Researcher: One aspartate sits among the isoleucines and leucine of a helix on our target, a Rap1a immunity protein domain-containing protein from Bradyrhizobium sediminis. The target sequence, possibly a single domain, is: MAKPLRLVLAAMISITFSGSVVRAEKVSEVLARTPKKTADFVAYCTDHFGDCRTIIISVDIEHLAESKPHVCTIRSKNNDVATKSIVGWLAQHKEIHGKPTRAGIGAAIKALWPC

The starting nanobody, numbered sequentially rather than by an antibody scheme, is: QVQLVESGGGLVQAGGSLRLSCAASGLTFSDYDMGWFRQAPGKEREFVAAIFNIDFTYYADSVKGRFTISRDNSKNTQYLQMNSLKPEDTAVYYCAASVLYSGLLRGNPDYWGQGTQVTVSS

Predicted starting complex, target first:
């Protein structure tokens, strides 16, 4: 153990403490709950904004880290604003609702921050 | 006016551990994504780890499972715990800060520290 804590890092909506760390729920646990289809993800975001923000930002980070050549990425200093913009765009674009959540997020990012 | 100051580097035997610190002044940590890069002699500077504003961490494949990044926003300090060190980890380690995480991941952060030497002997 590490004790309890299958733990280690990362409060999002939850506040955490600990002497070098914390808490609470890891980002990996949040990502494991990501709805597979975009429509389900949009619905999920209504009641789980913190998870939604974590999923969106983490997906963009992972896509950036894996991509060659460079891809479009979020260019907002405020993750809450970026999250709300992406979810709003997804809600208005039913044509993407049947696609995997990661593809939906990617489409929204390209539309909101064209490269 | 922004300064990032690394500390905690040194000489350690393979298999050992070391903890780096990076203290910042002139910025508020909670507004920035933070990271570590390293540069071995004759090589390009490479990404090591980042801790993002959403408390998400990301590691280069070469250090996953051995290194842990963390931050203490109340102290404006980030840390890199390095375990199971290998001679290949020998490098100058740099603290980095960026308003956009794309700056960290593309190797173009807003600010760099001066670097601290880590040497892992066989």
């Amino acid at each position: 153990m590490a004790k309890p804590l299958r733990l280690v890092l990362a409060a999002m909506i939850s506040i955490t403490f600990s002497g070098s760390v914390v808490r609470a729920e890891k980002v990996s646990e949040v990502l494991a709950r990501t709805p597979k289809k975009t429509a389900d993800f949009v619905a999920y975001c209504t009641d789980h904004f913190g998870d939604c923000r974590t999923i969106i930002i983490s997906v963009d980070i992972e896509h950036l880290a894996e991509s060659k050549p460079h891809v479009c990425t979020i260019r907002s200093k405020n993750n809450d604003v970026a999250t709300k913009s992406i979810v709003g765009w997804l809600a208005q674009h039913k044509e993407i609702h049947g696609k995997p959540t990661r593809a939906g997020i990617g489409a929204a990012i390209k539309a909101l921050w064209p490269c | 006016q922004v300064q990032l100051v690394e500390s905690g580097g040194g000489l350690v035997q393979a298999g050992g551990s070391l903890r780096l610190s990076c203290a910042a002044s002139g910025l508020t940590f909670s507004d920035y994504d933070m990271g570590w890069f390293r540069q071995a002699p004759g090589k390009e500077r490479e990404f090591v780890a980042a801790i993002f504003n959403i408390d998400f961490t990301y590691y280069a494949d070469s250090v996953k499972g051995r290194f842990t990044i963390s931050r203490d926003n109340s102290k404006n300090t980030q840390y890199l715990q390095m375990n199971s060190l290998k001679p290949e980890d020998t490098a100058v380690y740099y603290c980095a800060a960026s308003v956009l995480y794309s700056g960290l991941l593309r190797g173009n952060p807003d600010y760099w520290g001066q670097g601290t030497q880590v040497t892992v002997s066989s």

Modeller: All structures and binding outcomes here are computed, and none is measured. The binder's CDR2 and CDR3 loops meet the target around its I57, D60, I61 and L64. Each mutant is compared with the incumbent, the best design so far.

Researcher: Does binding survive F52->M in CDR2 intact?

Modeller: No, it is predicted to weaken. The binder's F52 rests on target I61, and with methionine no reliable pose emerges. A flexible chain may be a poor substitute for a flat ring there.

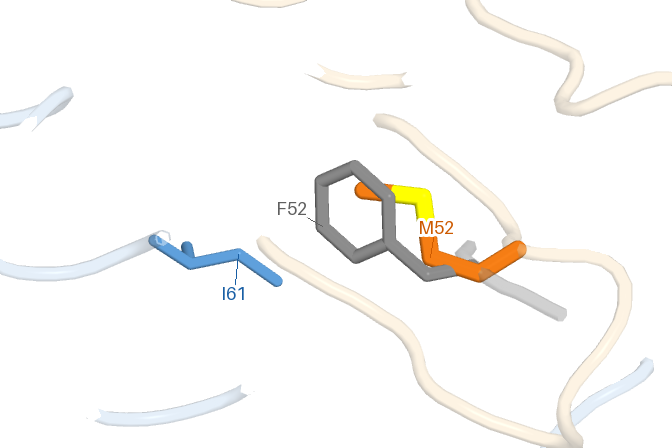
F52->M beside target I61, with the old side chain gray, the new one orange and target residues blue. Throughout, dashed lines are the polar contacts of just the one model drawn; a bond that most other predictions lack is treated as absent in the text.

Researcher: Up, down or flat for L100->W in CDR3?

Modeller: Flat, as modelled. Leucine only grazes target R75, S76 and K77, whereas tryptophan lies against all three. But the binder's V99 loses its contact with K77, so gain and loss may cancel. Leucine stays.

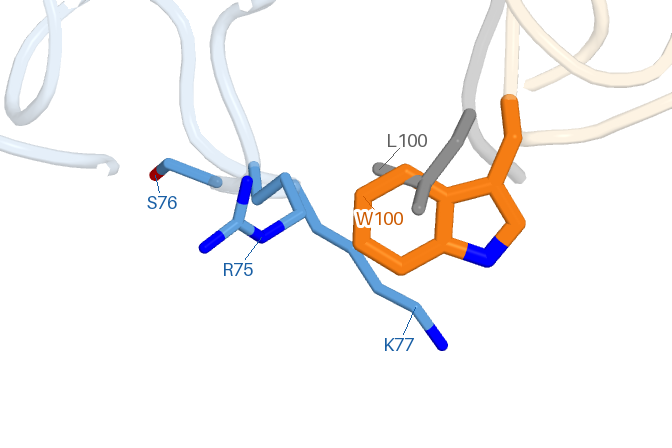
L100->W with target R75, S76 and K77.

Researcher: Is Y101->R in CDR3 a gain-of-affinity mutation?

Modeller: No, predicted affinity is about unchanged. Tyrosine packs against target I57, D60, I61 and L64 and hydrogen-bonds to D60. Arginine keeps both isoleucines, forms a salt bridge with D60 and hydrogen-bonds to target N79, while the binder's S102 takes up L64. It looks like an even trade, and tyrosine stays.

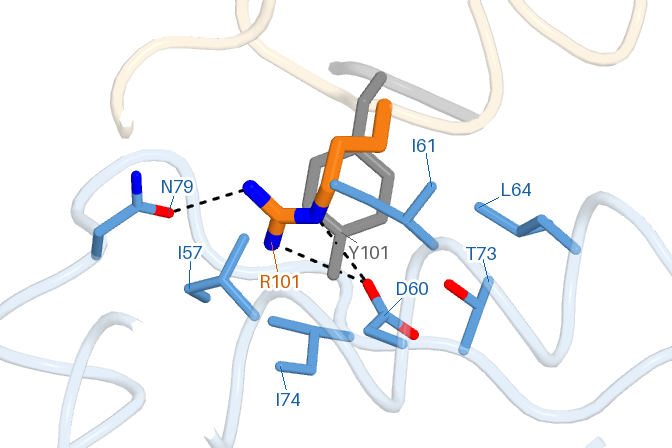
Y101->R with target I57, D60, I61, L64 and N79.

Researcher: Is the CDR2 mutant I54->F a weaker or stronger partner?

Modeller: Weaker, the prediction suggests. Isoleucine sits on target I57, while phenylalanine meets polar N79 instead. The binder's F56 and Y58 pick up target I57 and I61 respectively, but apparently do not compensate.

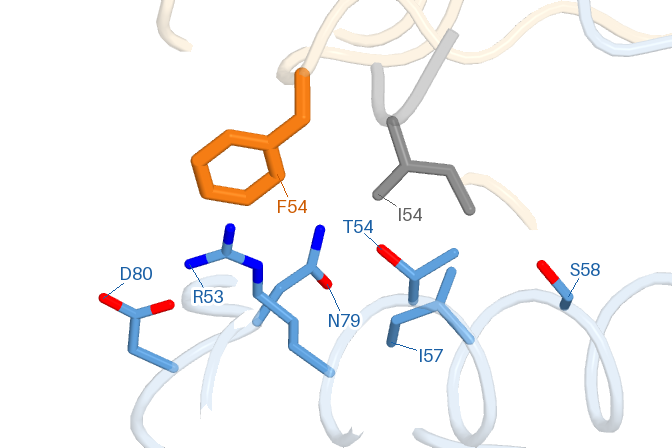
I54->F near target I57 and N79.

Researcher: Does I54->W favour binding or disfavour it?

Modeller: It disfavours it in the model, and the complex cannot be placed with confidence. With both aromatics faring worse, the spot against target I57 seems to suit a compact aliphatic side chain.

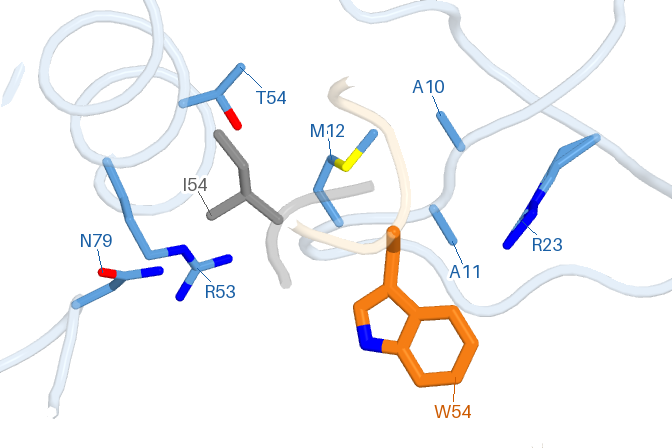
I54->W laid onto the earlier pose, near target R53, T54 and N79.

Researcher: Evaluate the effect of F52->Y on affinity.

Modeller: Predicted affinity falls sharply, with no dependable pose. The only addition is a hydroxyl, which may be unwelcome on the ring that covers target I61. Together with methionine, this suggests that both shape and nonpolar character matter.

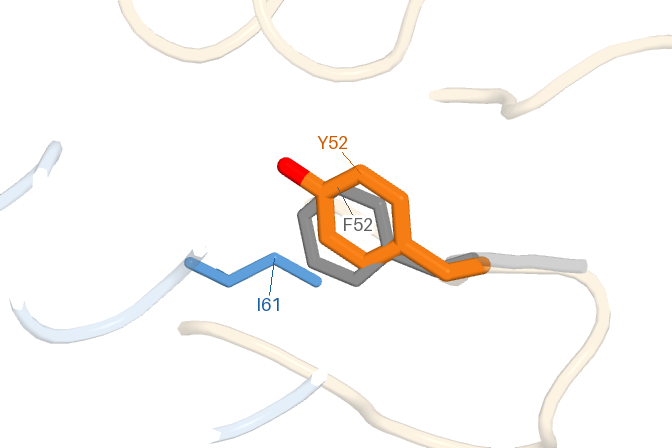
F52->Y laid onto the earlier pose, beside target I61.

Researcher: Does binding come through S102->P in CDR3 intact?

Modeller: No, it is expected to weaken. Serine just brushes target L64 and T73, and proline packs against both, so the contacts do not explain the loss. Proline may constrain the loop's backbone unfavourably.

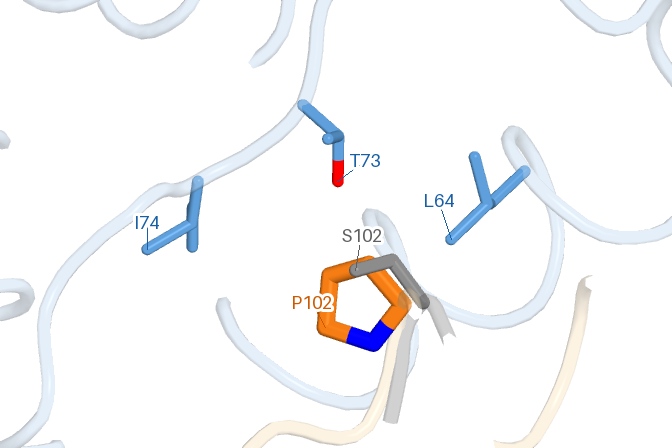
S102->P with target L64, T73 and I74.

Researcher: Up, down or flat for L105->Q in CDR3?

Modeller: Far down in the prediction. The binder's leucine lies against target L64, and the glutamine mutant has no convincing pose. A polar amide is probably a poor cover for that greasy surface.

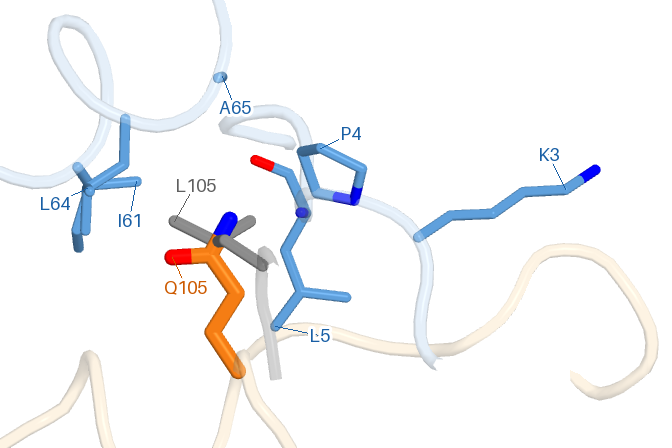
L105->Q near target I61, L64 and A65.

Researcher: Does Y101->F gain affinity?

Modeller: No, computed affinity drops steeply and the pose becomes uncertain. Phenylalanine keeps the ring but lacks the hydroxyl that can hydrogen-bond to target D60. Since arginine engages D60 and is tolerated, a polar partner for that aspartate seems more important than the ring.

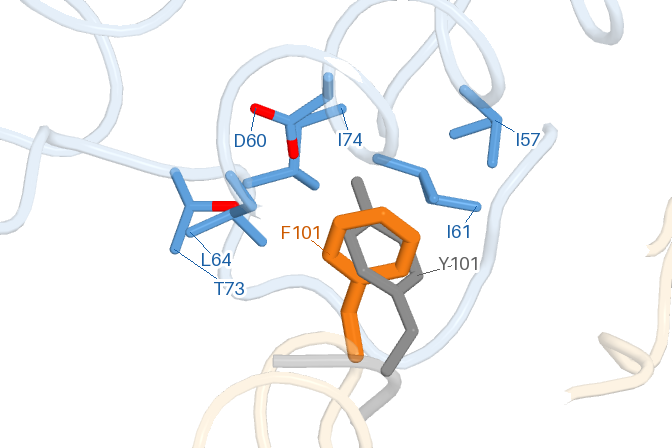
Y101->F laid onto the earlier pose, with target I57, D60, I61 and L64.

Researcher: Is the CDR2 mutant D55->T weaker or stronger?

Modeller: Weaker, by prediction. The aspartate only skims target R23 and V27, yet threonine leaves no trustworthy pose. Such light contacts explain little, though threonine's branching might disturb the loop.

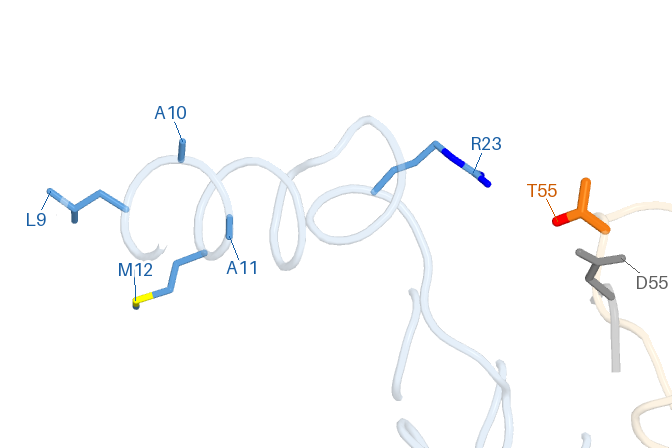
D55->T near target M12 and R23.

Researcher: Does V99->R in CDR3 favour or disfavour binding?

Modeller: It favours it, as modelled. Valine simply packs against target K77. Arginine keeps that contact and adds a hydrogen bond to the lysine's backbone, which may be why it helps despite the like charges. This mutant becomes the incumbent.

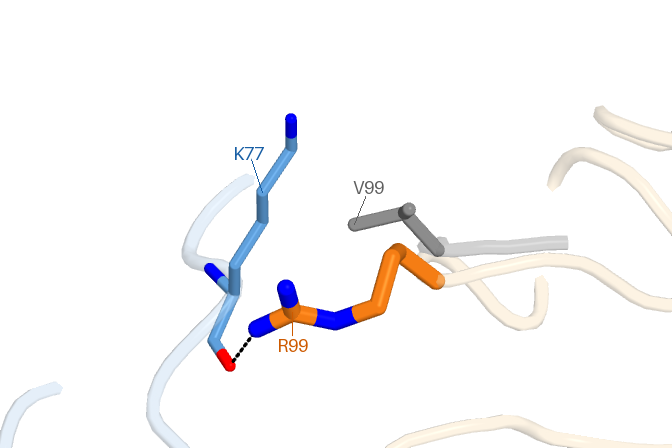
V99->R beside target K77.

Researcher: What is the effect of D55->E on affinity?

Modeller: Predicted affinity decreases. In the incumbent, aspartate lightly touches target V27, and glutamate makes no consistent contact. Keeping the charge is evidently not enough, and the extra length may suit the loop poorly.

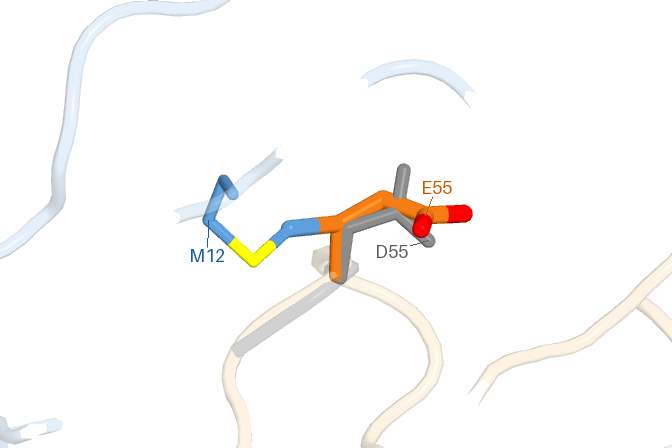
D55->E near target M12, with the old binder laid onto the new pose.

Researcher: Does binding survive F56->I in CDR2?

Modeller: Yes, about intact in the model. Phenylalanine contacts target V27, I61 and E62. With isoleucine the pose shifts: it touches V27, T54 and I57, and the binder's Y58 takes up I61. The ring seems dispensable, but the incumbent stands.

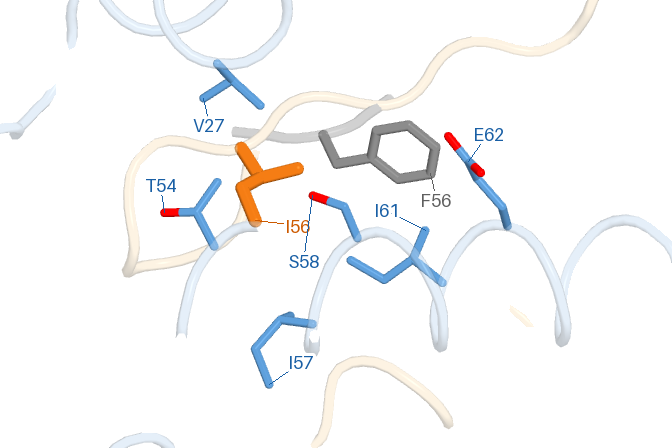
F56->I with target V27, T54, I57, I61 and E62.

Researcher: Up, down or flat for F56->L?

Modeller: Up, by prediction. Leucine keeps target V27 and gives up I61 and E62, so added contact is not the explanation. Its shape may fit beside V27 better than either phenylalanine or isoleucine. The new incumbent carries V99->R and F56->L.

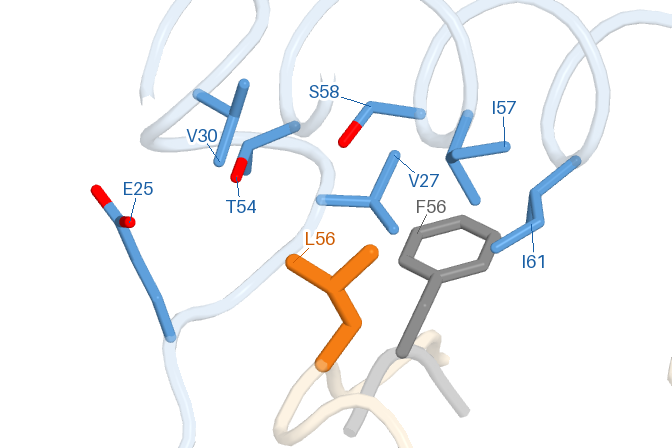
F56->L with target E25, V27, V30 and I61.

Researcher: Is L105->D a gain-of-affinity mutation?

Modeller: No, it greatly reduces predicted affinity. The binder's L105 now covers target I61 and L64, and aspartate yields no credible pose. As with glutamine, the likely cost is placing a polar group against hydrophobic side chains.

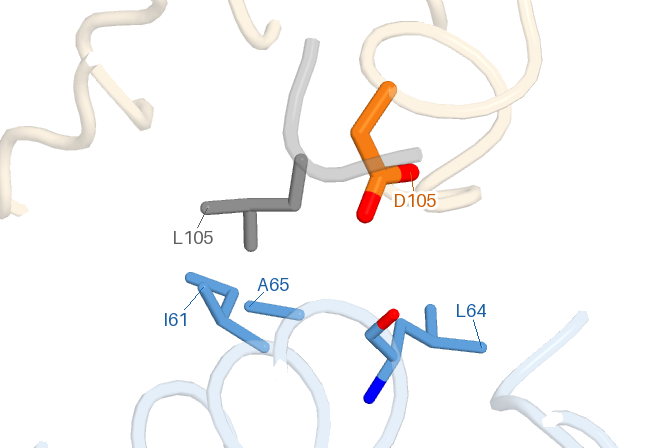
L105->D with target I61, L64 and A65.

Researcher: Is the L100->D mutant a weaker or stronger partner?

Modeller: Stronger, the model suggests. Neither residue holds a steady contact with the target, so the contacts offer no explanation. Removing an exposed hydrophobic side chain, or changing the loop's charge, might help indirectly. The mutation joins the other two in the incumbent.

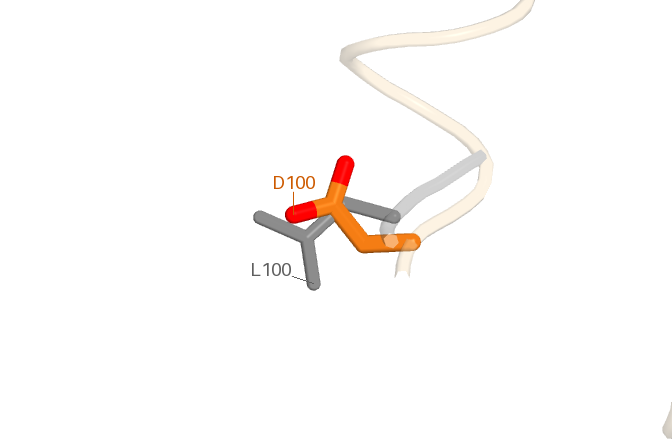
L100->D, with no target residue close enough to be drawn.

Researcher: Does D55->G favour binding or disfavour it?

Modeller: Neither, as computed. In this incumbent, D55 rests on target A24 and makes a backbone-to-backbone hydrogen bond with target E25. Glycine keeps that bond, while the A24 contacts of this residue and the binder's I51 disappear. Backbone geometry may matter more than charge here, which would also fit threonine and glutamate faring worse, although on earlier incumbents. Aspartate stays.

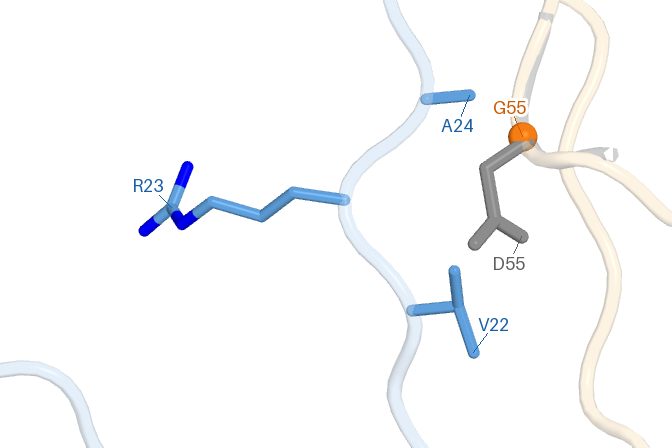
D55->G near target V22, R23 and A24.

Researcher: Which design comes out best overall?

Modeller: The one carrying F56->L, V99->R and L100->D. It is predicted to bind far better than the start, with a confidently modelled interface. Its sequence is: QVQLVESGGGLVQAGGSLRLSCAASGLTFSDYDMGWFRQAPGKEREFVAAIFNIDLTYYADSVKGRFTISRDNSKNTQYLQMNSLKPEDTAVYYCAASRDYSGLLRGNPDYWGQGTQVTVSS

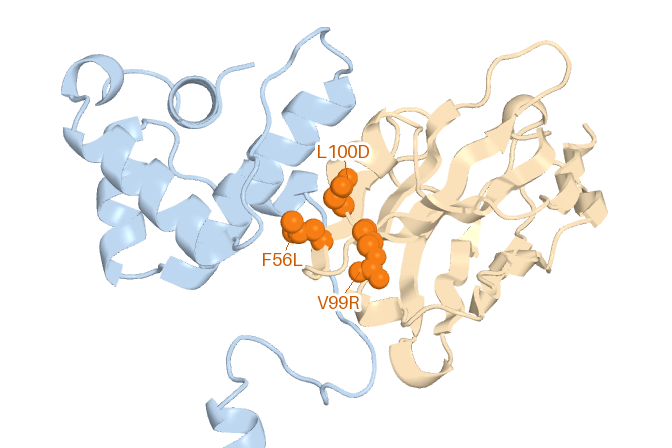
The whole final complex, with the target pale blue, the binder pale orange and the changed side chains as orange spheres.

Researcher: What does this target want from a binder?

Modeller: The predictions favour hydrophobic cover for the target's helix, plus a polar partner for its D60. On the binder, that means phenylalanine at 52 against I61, compact isoleucine at 54 against I57, and leucine at 105 against I61 and L64. Position 101 needs a side chain that both packs and bonds to D60, as tyrosine and arginine do.

In the final model, CDR2 also runs along target A24 to V27. The binder's D55 and T57 make backbone hydrogen bonds there, L56 packs against E25 and V27, and Y58 spans V27, I61 and A65. At the edges, the binder's framework R71 touches target V22, and its R106 hydrogen-bonds to the backbone of target V71. Arginine at 99 and aspartate at 100 are favoured too, though neither shows a steady target contact in that model.

The predictions argue against methionine or tyrosine at 52, aromatics at 54, threonine or glutamate at 55, phenylalanine at 101, proline at 102, and polar or charged side chains at 105.